# A helical minibinder on a single-stranded DNA-binding protein

The starting design is a 74-residue helical minibinder, modelled against the single-stranded DNA-binding protein of Cardiobacterium.

Starting design: SSDAINEAKTRFFDEVERRFGRKALKAAFPFVWDLEFTGGFDVEAALAEIEKKFGPAARDVFRDFAREYRAELQ

Target: MMKSLNEVRLIGNVGSEPTIQFTLAGHKVARFSLATGEEWRDTASGELRKKTAWHSVVARKKVADVAEKYCTRGSLLFVGGKLETQEYTDAEGNRRMATQVVADEIIALNATERLTKSDDADDDRLPF

Co-folded model of the target and the binder:
Amino acid sequence: MMKSLNEVRLIGNVGSEPTIQFTLAGHKVARFSLATGEEWRDTASGELRKKTAWHSVVARKKVADVAEKYCTRGSLLFVGGKLETQEYTDAEGNRRMATQVVADEIIALNATERLTKSDDADDDRLPF
Amino acid sequence: SSDAINEAKTRFFDEVERRFGRKALKAAFPFVWDLEFTGGFDVEAALAEIEKKFGPAARDVFRDFAREYRAELQ
């Protein structure tokens, strides 16, 4: 029997609220983009450089519920899952390949419940 | 290349939020997703909806990104 490993672990910031869809079987699907970044100093110019990688994340069923609850713009998440590459033919007849992360686990790392309740004049979703 | 695509996405999201606000940014993410993953994605129809909601300047920014994205796939 052939054994393999396909595992991805990311910590990053959510781009925006997830898109929620349901399959024909009625299973919830959440789709969102996760940003991971790095910084370095360019040795040639001395300037600070930044690079952002955007990961397309899909979550299904119970994991989609977690995404829906915790994914707002800027939320810091851990995402564990696997890579999945889709191949399709676009409307112009070109073959396309696109890779996404299928999340098996999502953990909110700085998304805390707002502990102070106040009237509508304050934003009670964030502490600032 | 993947670096070029990520840079284009970053510029696109930053420009959309800066010029047209968070509602337009919220629309930008599914637009990019559909460009990347939806085989029958009707880009012109999506651009028409962007123009209707956010104006012709936003449509132009979304259209220019779609053209850049497809060029990077070559």
């Amino acid at each position: 029997m052939m054994k393999s490993l396909n595992e991805v672990r990311l910590i990053g910031n959510v781009g925006s609220e997830p898109t929620i869809q349901f399959t024909l079987a009625g299973h919830k699907v959440a789709r969102f983009s996760l940003a991971t970044g790095e910084e370095w100093r360019d040795t040639a110019s001395g300037e600070l450089r930044k690079k952002t990688a955007w990961h397309s994340v899909v979550a299904r069923k119970k994991v989609a519920d977690v995404a829906e609850k915790y994914c707002t713009r800027g939320s810091l998440l851990f995402v564990g899952g696997k890579l999945e590459t889709q191949e399709y033919t676009d409307a112009e007849g070109n073959r396309r390949m696109a890779t996404q992360v299928v999340a098996d686990e999502i953990i909110a790392l700085n998304a805390t419940e707002r502990l102070t309740k106040s009237d509508d004049a304050d934003d009670d979703r964030l502490p600032f | 290349s993947s670096d070029a695509i990520n840079e284009a996405k970053t510029r696109f999201f930053d420009e959309v939020e800066r010029r047209f606000g968070r509602k337009a940014l919220k629309a930008a993410f599914p637009f990019v997703w559909d460009l990347e993953f939806t085989g029958g994605f009707d880009v012109e129809a999506a651009l028409a909806e962007i123009e209707k909601k956010f104006g012709p300047a936003a449509r132009d920014v979304f259209r220019d990104f779609a053209r850049e994205y497809r060029a990077e796939l070559q």

The binder's first two helices lie across the target's strands. Helix 1 gathers around target W54, while helix 2 runs from target R73, past G15 and S56, to Y88. All structures and binding effects here come from computation, and none has been measured. Each mutant is compared with the parent, the best design up to that point. Substitutions always refer to the binder.

## Helix 1 and the long face of helix 2

Q: Binder D3 only grazes target K51. The D3Q mutant and the parent are predicted to bind about equally. True or false?

A: False; the mutant is predicted to bind far worse, and the model cannot place it reliably. Losing a negative charge near a lysine may matter, but so faint a contact hardly explains so large a drop.

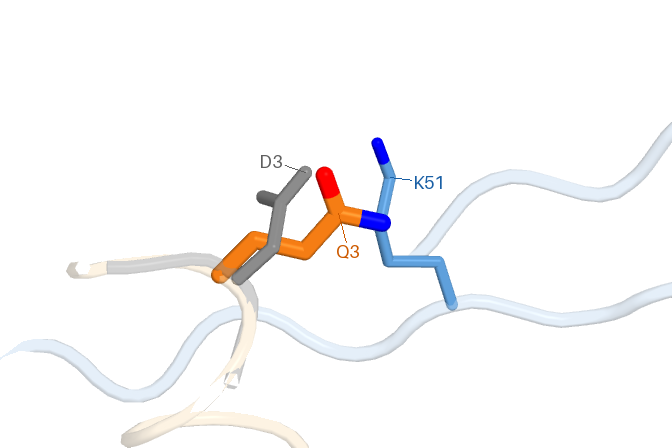
D3Q overlaid on the parent's pose beside target K51, with the old side chain gray, the new one orange and the target blue. The close-ups each come from a single predicted structure, whose polar contacts are dashed; only those that persist from model to model count as bonds in the text.

Q: Binder F13 rests on target W54, L25 rests on target R73, and G39 makes a backbone hydrogen bond with target A91. Does F13N+L25I+G39Y compromise predicted binding?

A: Yes, severely, and no dependable pose emerges. The mutant removes an aromatic ring, puts a β-branched residue in a helix and replaces a flexible loop glycine. Any of these could be responsible.

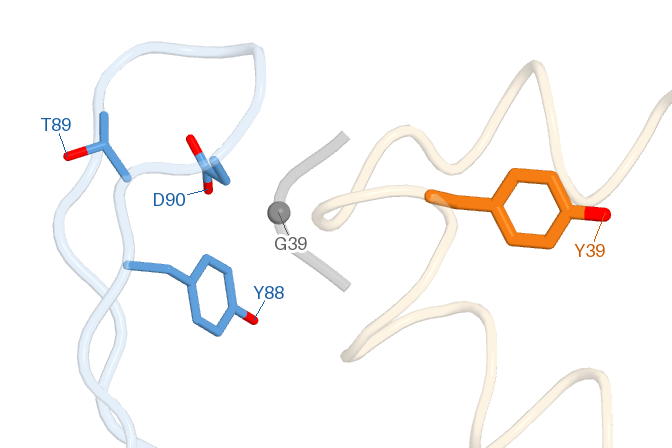
G39Y overlaid on the parent's pose, near target Y88, T89 and D90.

Q: Binder L25 leans on target R73, and F29 covers target G15, S16, S33 and W54. Would L25K+F29M be expected to raise or lower binding?

A: Lower it, by a wide margin. The binder shifts to another pose, where neither new residue keeps a steady contact. Lysine may be repelled by target R73, and methionine lacks a flat ring, but the effects cannot be separated.

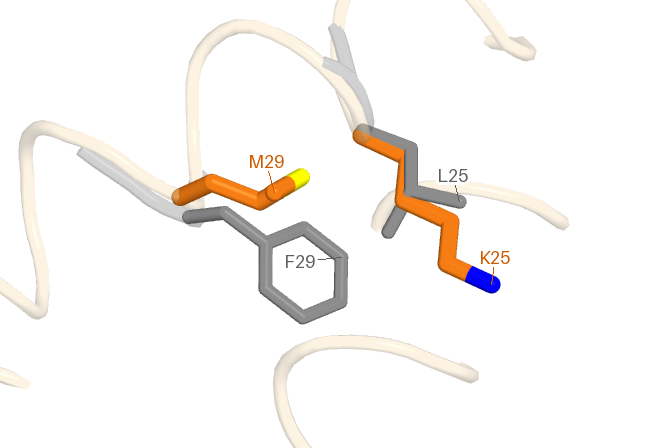
F29M and L25K, with the parent overlaid on the mutant.

Q: Binder L35 brushes target Y88, and F37 lies against target S56, A98, T99 and Q100. The model has L35D+F37L binding about as well as the parent. True or false?

A: False; predicted binding is far worse, with no trustworthy pose. Leucine may fill the ring's site poorly, or the new charge at 35 may disturb the helix.

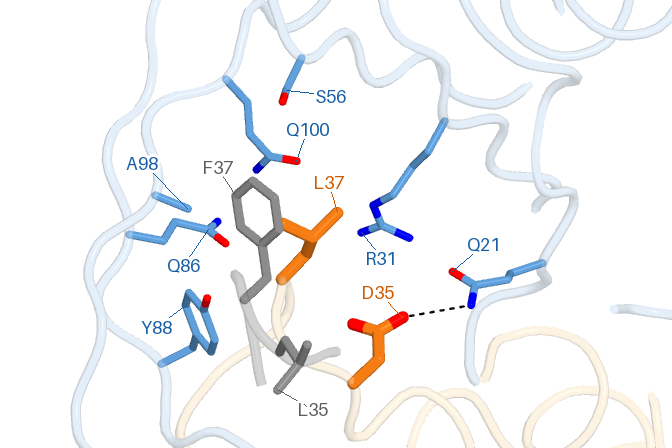
F37L and L35D among target residues including S56, Y88, A98 and Q100.

Q: Binder F13 packs against target W54. Does F13T compromise predicted binding?

A: Yes, badly, and the pose becomes uncertain. This substitution stands alone, so the loss belongs to position 13. Threonine is probably too small to replace a ring against tryptophan, which also fits the earlier mutant carrying F13N.

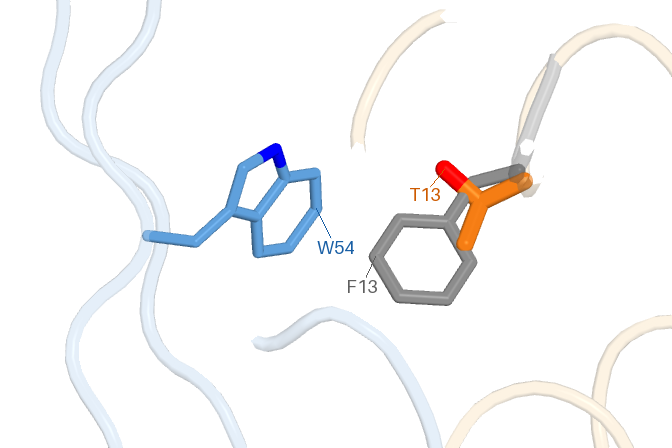
F13T overlaid on the parent's pose beside target W54.

Q: Binder E17 forms a salt bridge with target R73, and F37 sits on target S56, A98, T99 and Q100. Would E17R+F37I be expected to raise or lower binding?

A: Lower it sharply. In an altered pose, binder R17 has no lasting partner and I37 lies against target R31. Turning a salt bridge into a meeting of positive charges is a plausible cause, though the lost ring may share the blame.

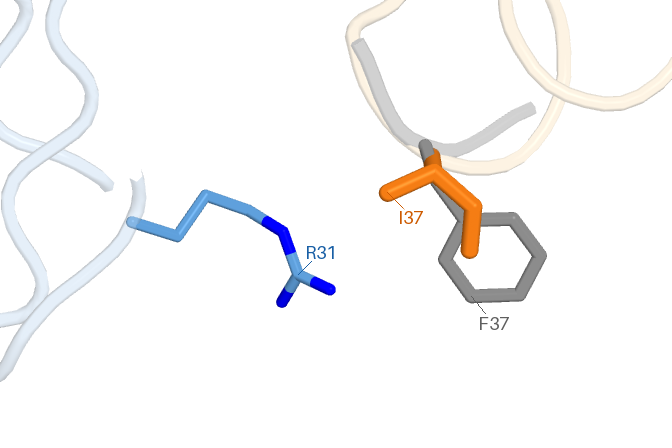
F37I beside target R31, with the parent overlaid on the mutant.

Q: Binder F37 still covers that patch of target S56, A98, T99 and Q100. F37H and the parent are predicted to bind about equally. True or false?

A: False; the mutant is predicted to bind better, and it becomes the parent. Binder H37 keeps the packing on target S56 and A98 and adds a hydrogen bond to S56. The patch is largely polar, so it probably suits a flat ring that can also hydrogen-bond. Leucine and isoleucine offer neither feature.

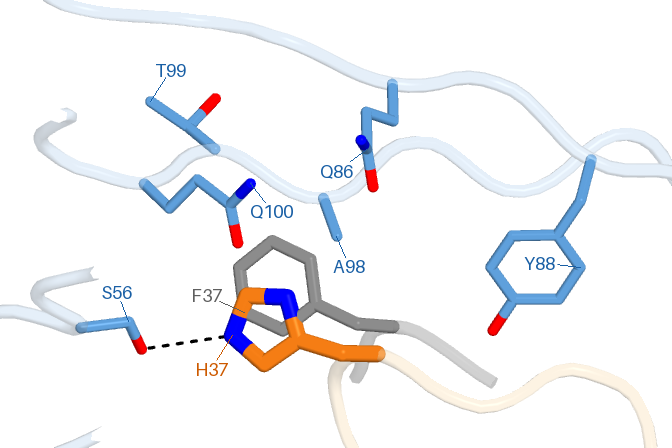
F37H among target residues including S56, A98, T99 and Q100.

## Helix 2 and the loop beyond it

Q: Binder F29 covers target G15, S16, S33 and W54, W33 spans target R31 and S56 through V58, and G39 now just skims target Y88. Does F29N+W33L+G39E compromise predicted binding?

A: Yes, heavily, and the model finds no convincing placement. Shrinking neighboring aromatic residues probably hollows out the middle of the interface, although no single substitution can be blamed.

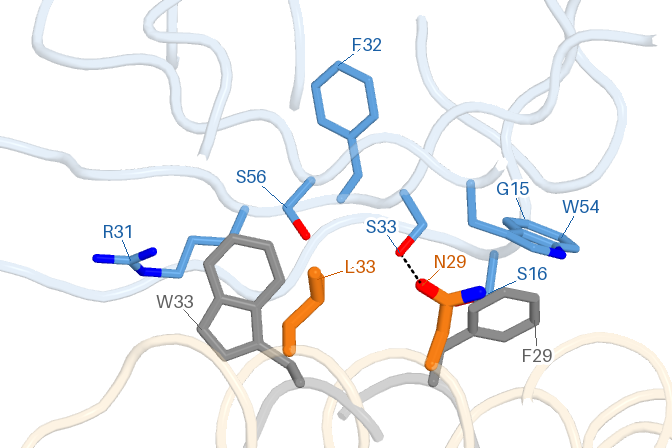
W33L and F29N facing target G15, S16, R31, F32, S33, W54 and S56.

Q: Binder L25 rests against target R73. Would L25F be expected to raise or lower binding?

A: Lower it greatly, with no reliable pose. A phenyl ring can stack on arginine, but here it may be too bulky. The contacts do not settle the cause.

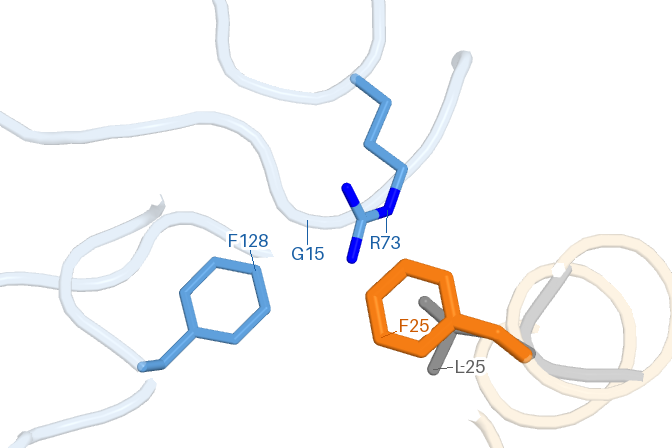
L25F overlaid on the parent's pose, near target G15, R73 and F128.

Q: Binder F29 lies over target G15, S16, S33 and W54. F29Q and the parent are predicted to bind about equally. True or false?

A: False; the mutant is predicted to bind worse. Binder Q29 touches target S16 and F32 and hydrogen-bonds to T19, but leaves G15, S33 and W54. Binder W33 also loses its contact with target V58. The new bond apparently cannot make up for the ring's coverage.

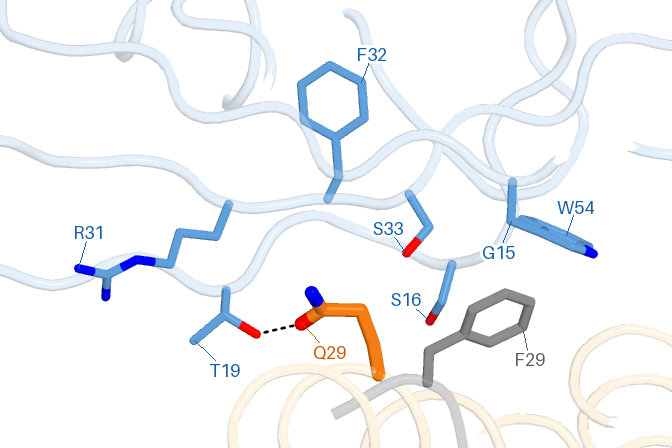
F29Q near target residues including G15, S16, T19, F32 and W54.

Q: Binder L25 meets target R73, F29 meets target G15, S16, S33 and W54, and T38 grazes target Y88. Does L25H+F29H+T38I compromise predicted binding?

A: It doesn't; the prediction strengthens, and all three substitutions pass into the new parent. Binder H29 keeps the packing on target G15, S16 and W54 while hydrogen-bonding to S33 and the G15 backbone. Binder H25 stays against target R73, I38 hardly touches Y88, and binder W33 now reaches target Q100.

Histidine at 29 may work by keeping a ring, unlike methionine, asparagine or glutamine, while satisfying polar groups. At 25 it is smaller and more polar than phenylalanine. Still, the gain belongs to the combination.

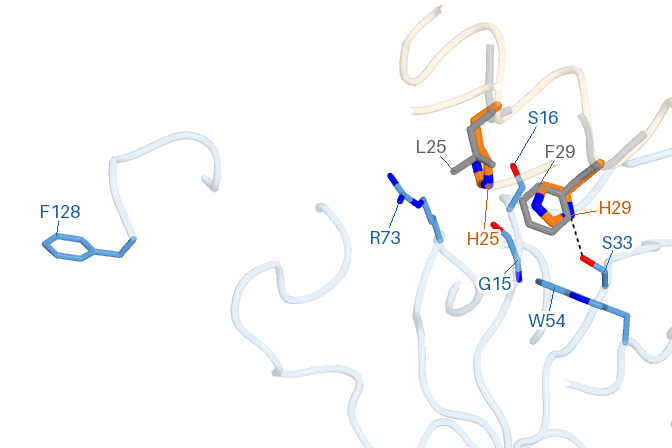
F29H and L25H near target residues including G15, S16, S33, W54 and R73.

## Both helices and the rim of the interface

Q: Binder K9 lies on target W54, W33 covers target R31, S56 through V58 and Q100, and H37 hydrogen-bonds to target S56 and Q100 while packing on A98. Would K9T+W33H+H37S be expected to raise or lower binding?

A: Lower it steeply, leaving no credible pose. Each side chain gets smaller, so lost contact area is a likely reason, though the share of each is unknown.

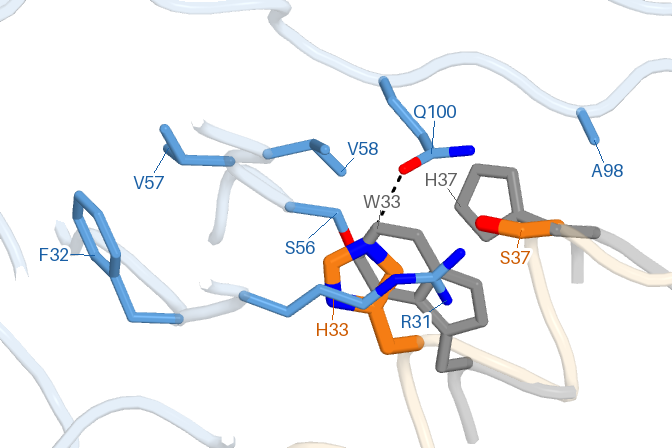
W33H and H37S facing target residues including R31, S56, V58, A98 and Q100.

Q: Binder E17 pairs with target R73, and P30 barely reaches target T19 and R31. E17D+P30D and the parent are predicted to bind about equally. True or false?

A: False; the mutant is predicted to bind better, and both substitutions are kept. Binder D17 retains the salt bridge, and D30 hydrogen-bonds to target T19. Binder H25 gains a hydrogen bond to the target's G15 backbone and contact with S16. Binder K26 now packs against target E17, while W33 lets go of target Q100.

Removing a proline may let helix 2 settle more closely, and the shorter acid may help, but neither is tested alone.

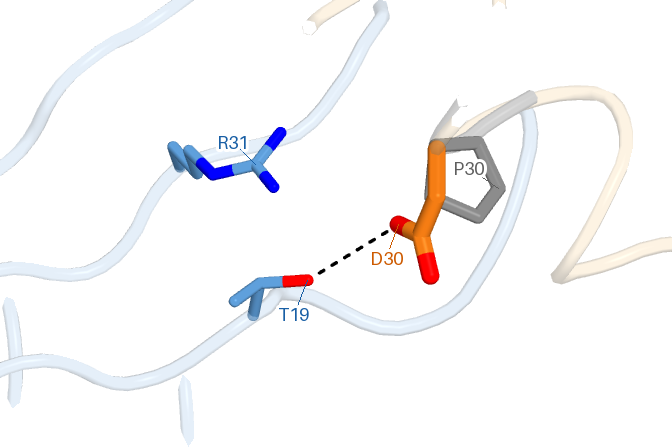
P30D beside target T19 and R31.

Q: Binder D34 forms a salt bridge with target R31, and L73, in helix 4, rests on target R96. Does D34N+L73I compromise predicted binding?

A: No, it stays about the same, and the parent is retained. Binder N34 only brushes target R31, while I73 keeps the packing and adds a backbone hydrogen bond with target R96. Either the salt bridge contributes little or the changes offset each other.

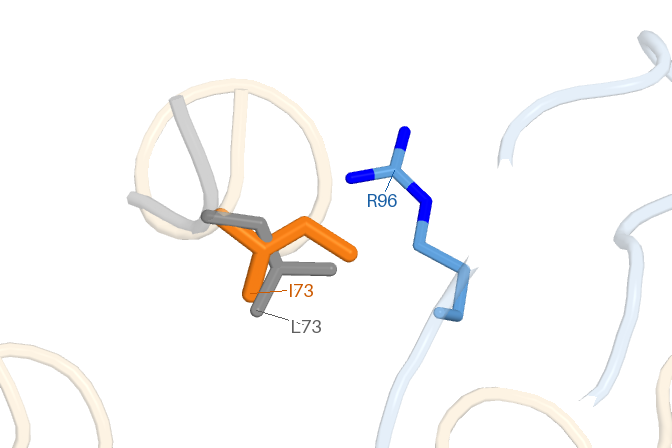
L73I beside target R96.

Q: Binder N6 packs on target A53 and W54 and hydrogen-bonds to the W54 backbone, whereas D14 has no regular partner on the target. Would N6Q+D14F be expected to raise or lower binding?

A: Lower it markedly, and the model settles on no clear pose. The longer glutamine may overshoot the backbone that asparagine reaches, though the added phenylalanine could also be the cause.

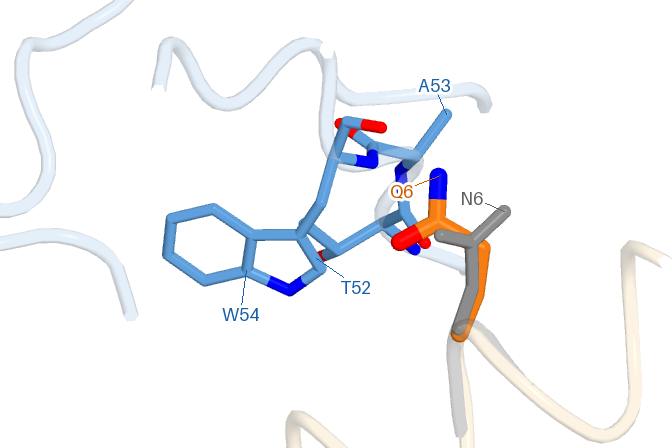
N6Q overlaid on the parent's pose, near target T52, A53 and W54.

Q: Binder E36 makes a backbone hydrogen bond with target Y88, and H37 packs on target S56, A98 and Q100, hydrogen-bonding to S56 and Q100. E36Q+H37L and the parent are predicted to bind about equally. True or false?

A: False; the mutant is predicted to bind worse. Binder Q36 keeps the Y88 bond and adds one to target S56. Binder L37 touches target A98 and makes a backbone hydrogen bond with Q86, but histidine's bonds are gone. This fits a preference for a polar ring at 37, although E36Q may contribute.

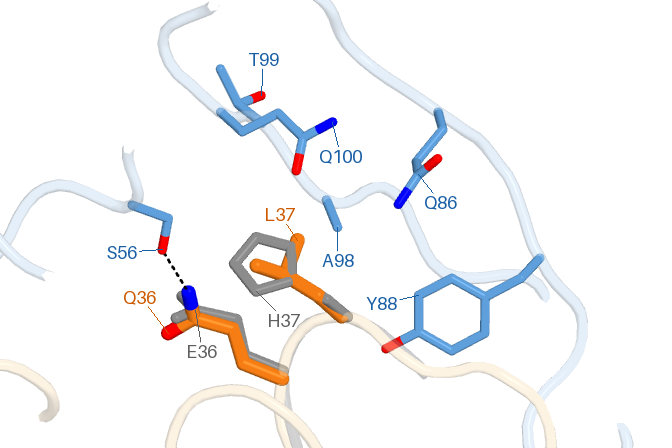
H37L and E36Q among target residues including S56, Q86, Y88, A98 and Q100.

## What the target wants from a binder

The best design carries E17D+L25H+F29H+P30D+F37H+T38I. It is predicted to bind far better than the starting design, with a confidently modelled interface.

Final design: SSDAINEAKTRFFDEVDRRFGRKAHKAAHDFVWDLEHIGGFDVEAALAEIEKKFGPAARDVFRDFAREYRAELQ

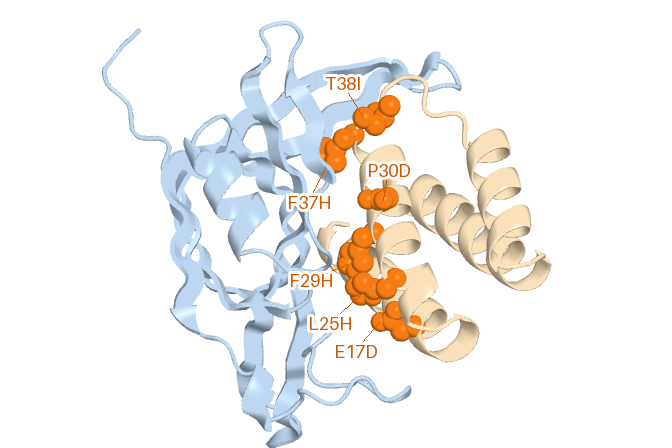
The final complex, with the target pale blue, the binder pale orange and the side chains that differ from the start as orange spheres.

The predictions favor flat rings along helix 2, able to hydrogen-bond where the target is polar. The clearest case is binder H37, against target S56, A98 and Q100. Binder H25 and H29, which arrived together, serve target G15, S16, S33, W54 and R73. Between positions 29 and 37, the large ring of binder W33 covers target R31, F32, S56 and V58, and both mutants that shrink it, alongside other changes, fare badly.

On helix 1, the models favor keeping aromatic F13 against target W54, supported by binder N6, K9 and T10. They also favor acids facing the target's positive charges: binder D3 pairs with target K51 in the final model, and binder D17 with target R73. Binder D30 supplies a hydrogen bond to target T19, while the salt bridge from binder D34 looks more negotiable.

The predictions argue against glutamine at 3 or 29, a small polar residue at 13 and phenylalanine at 25. Less directly, they discourage aliphatic side chains at 37 and positive charges facing target R73.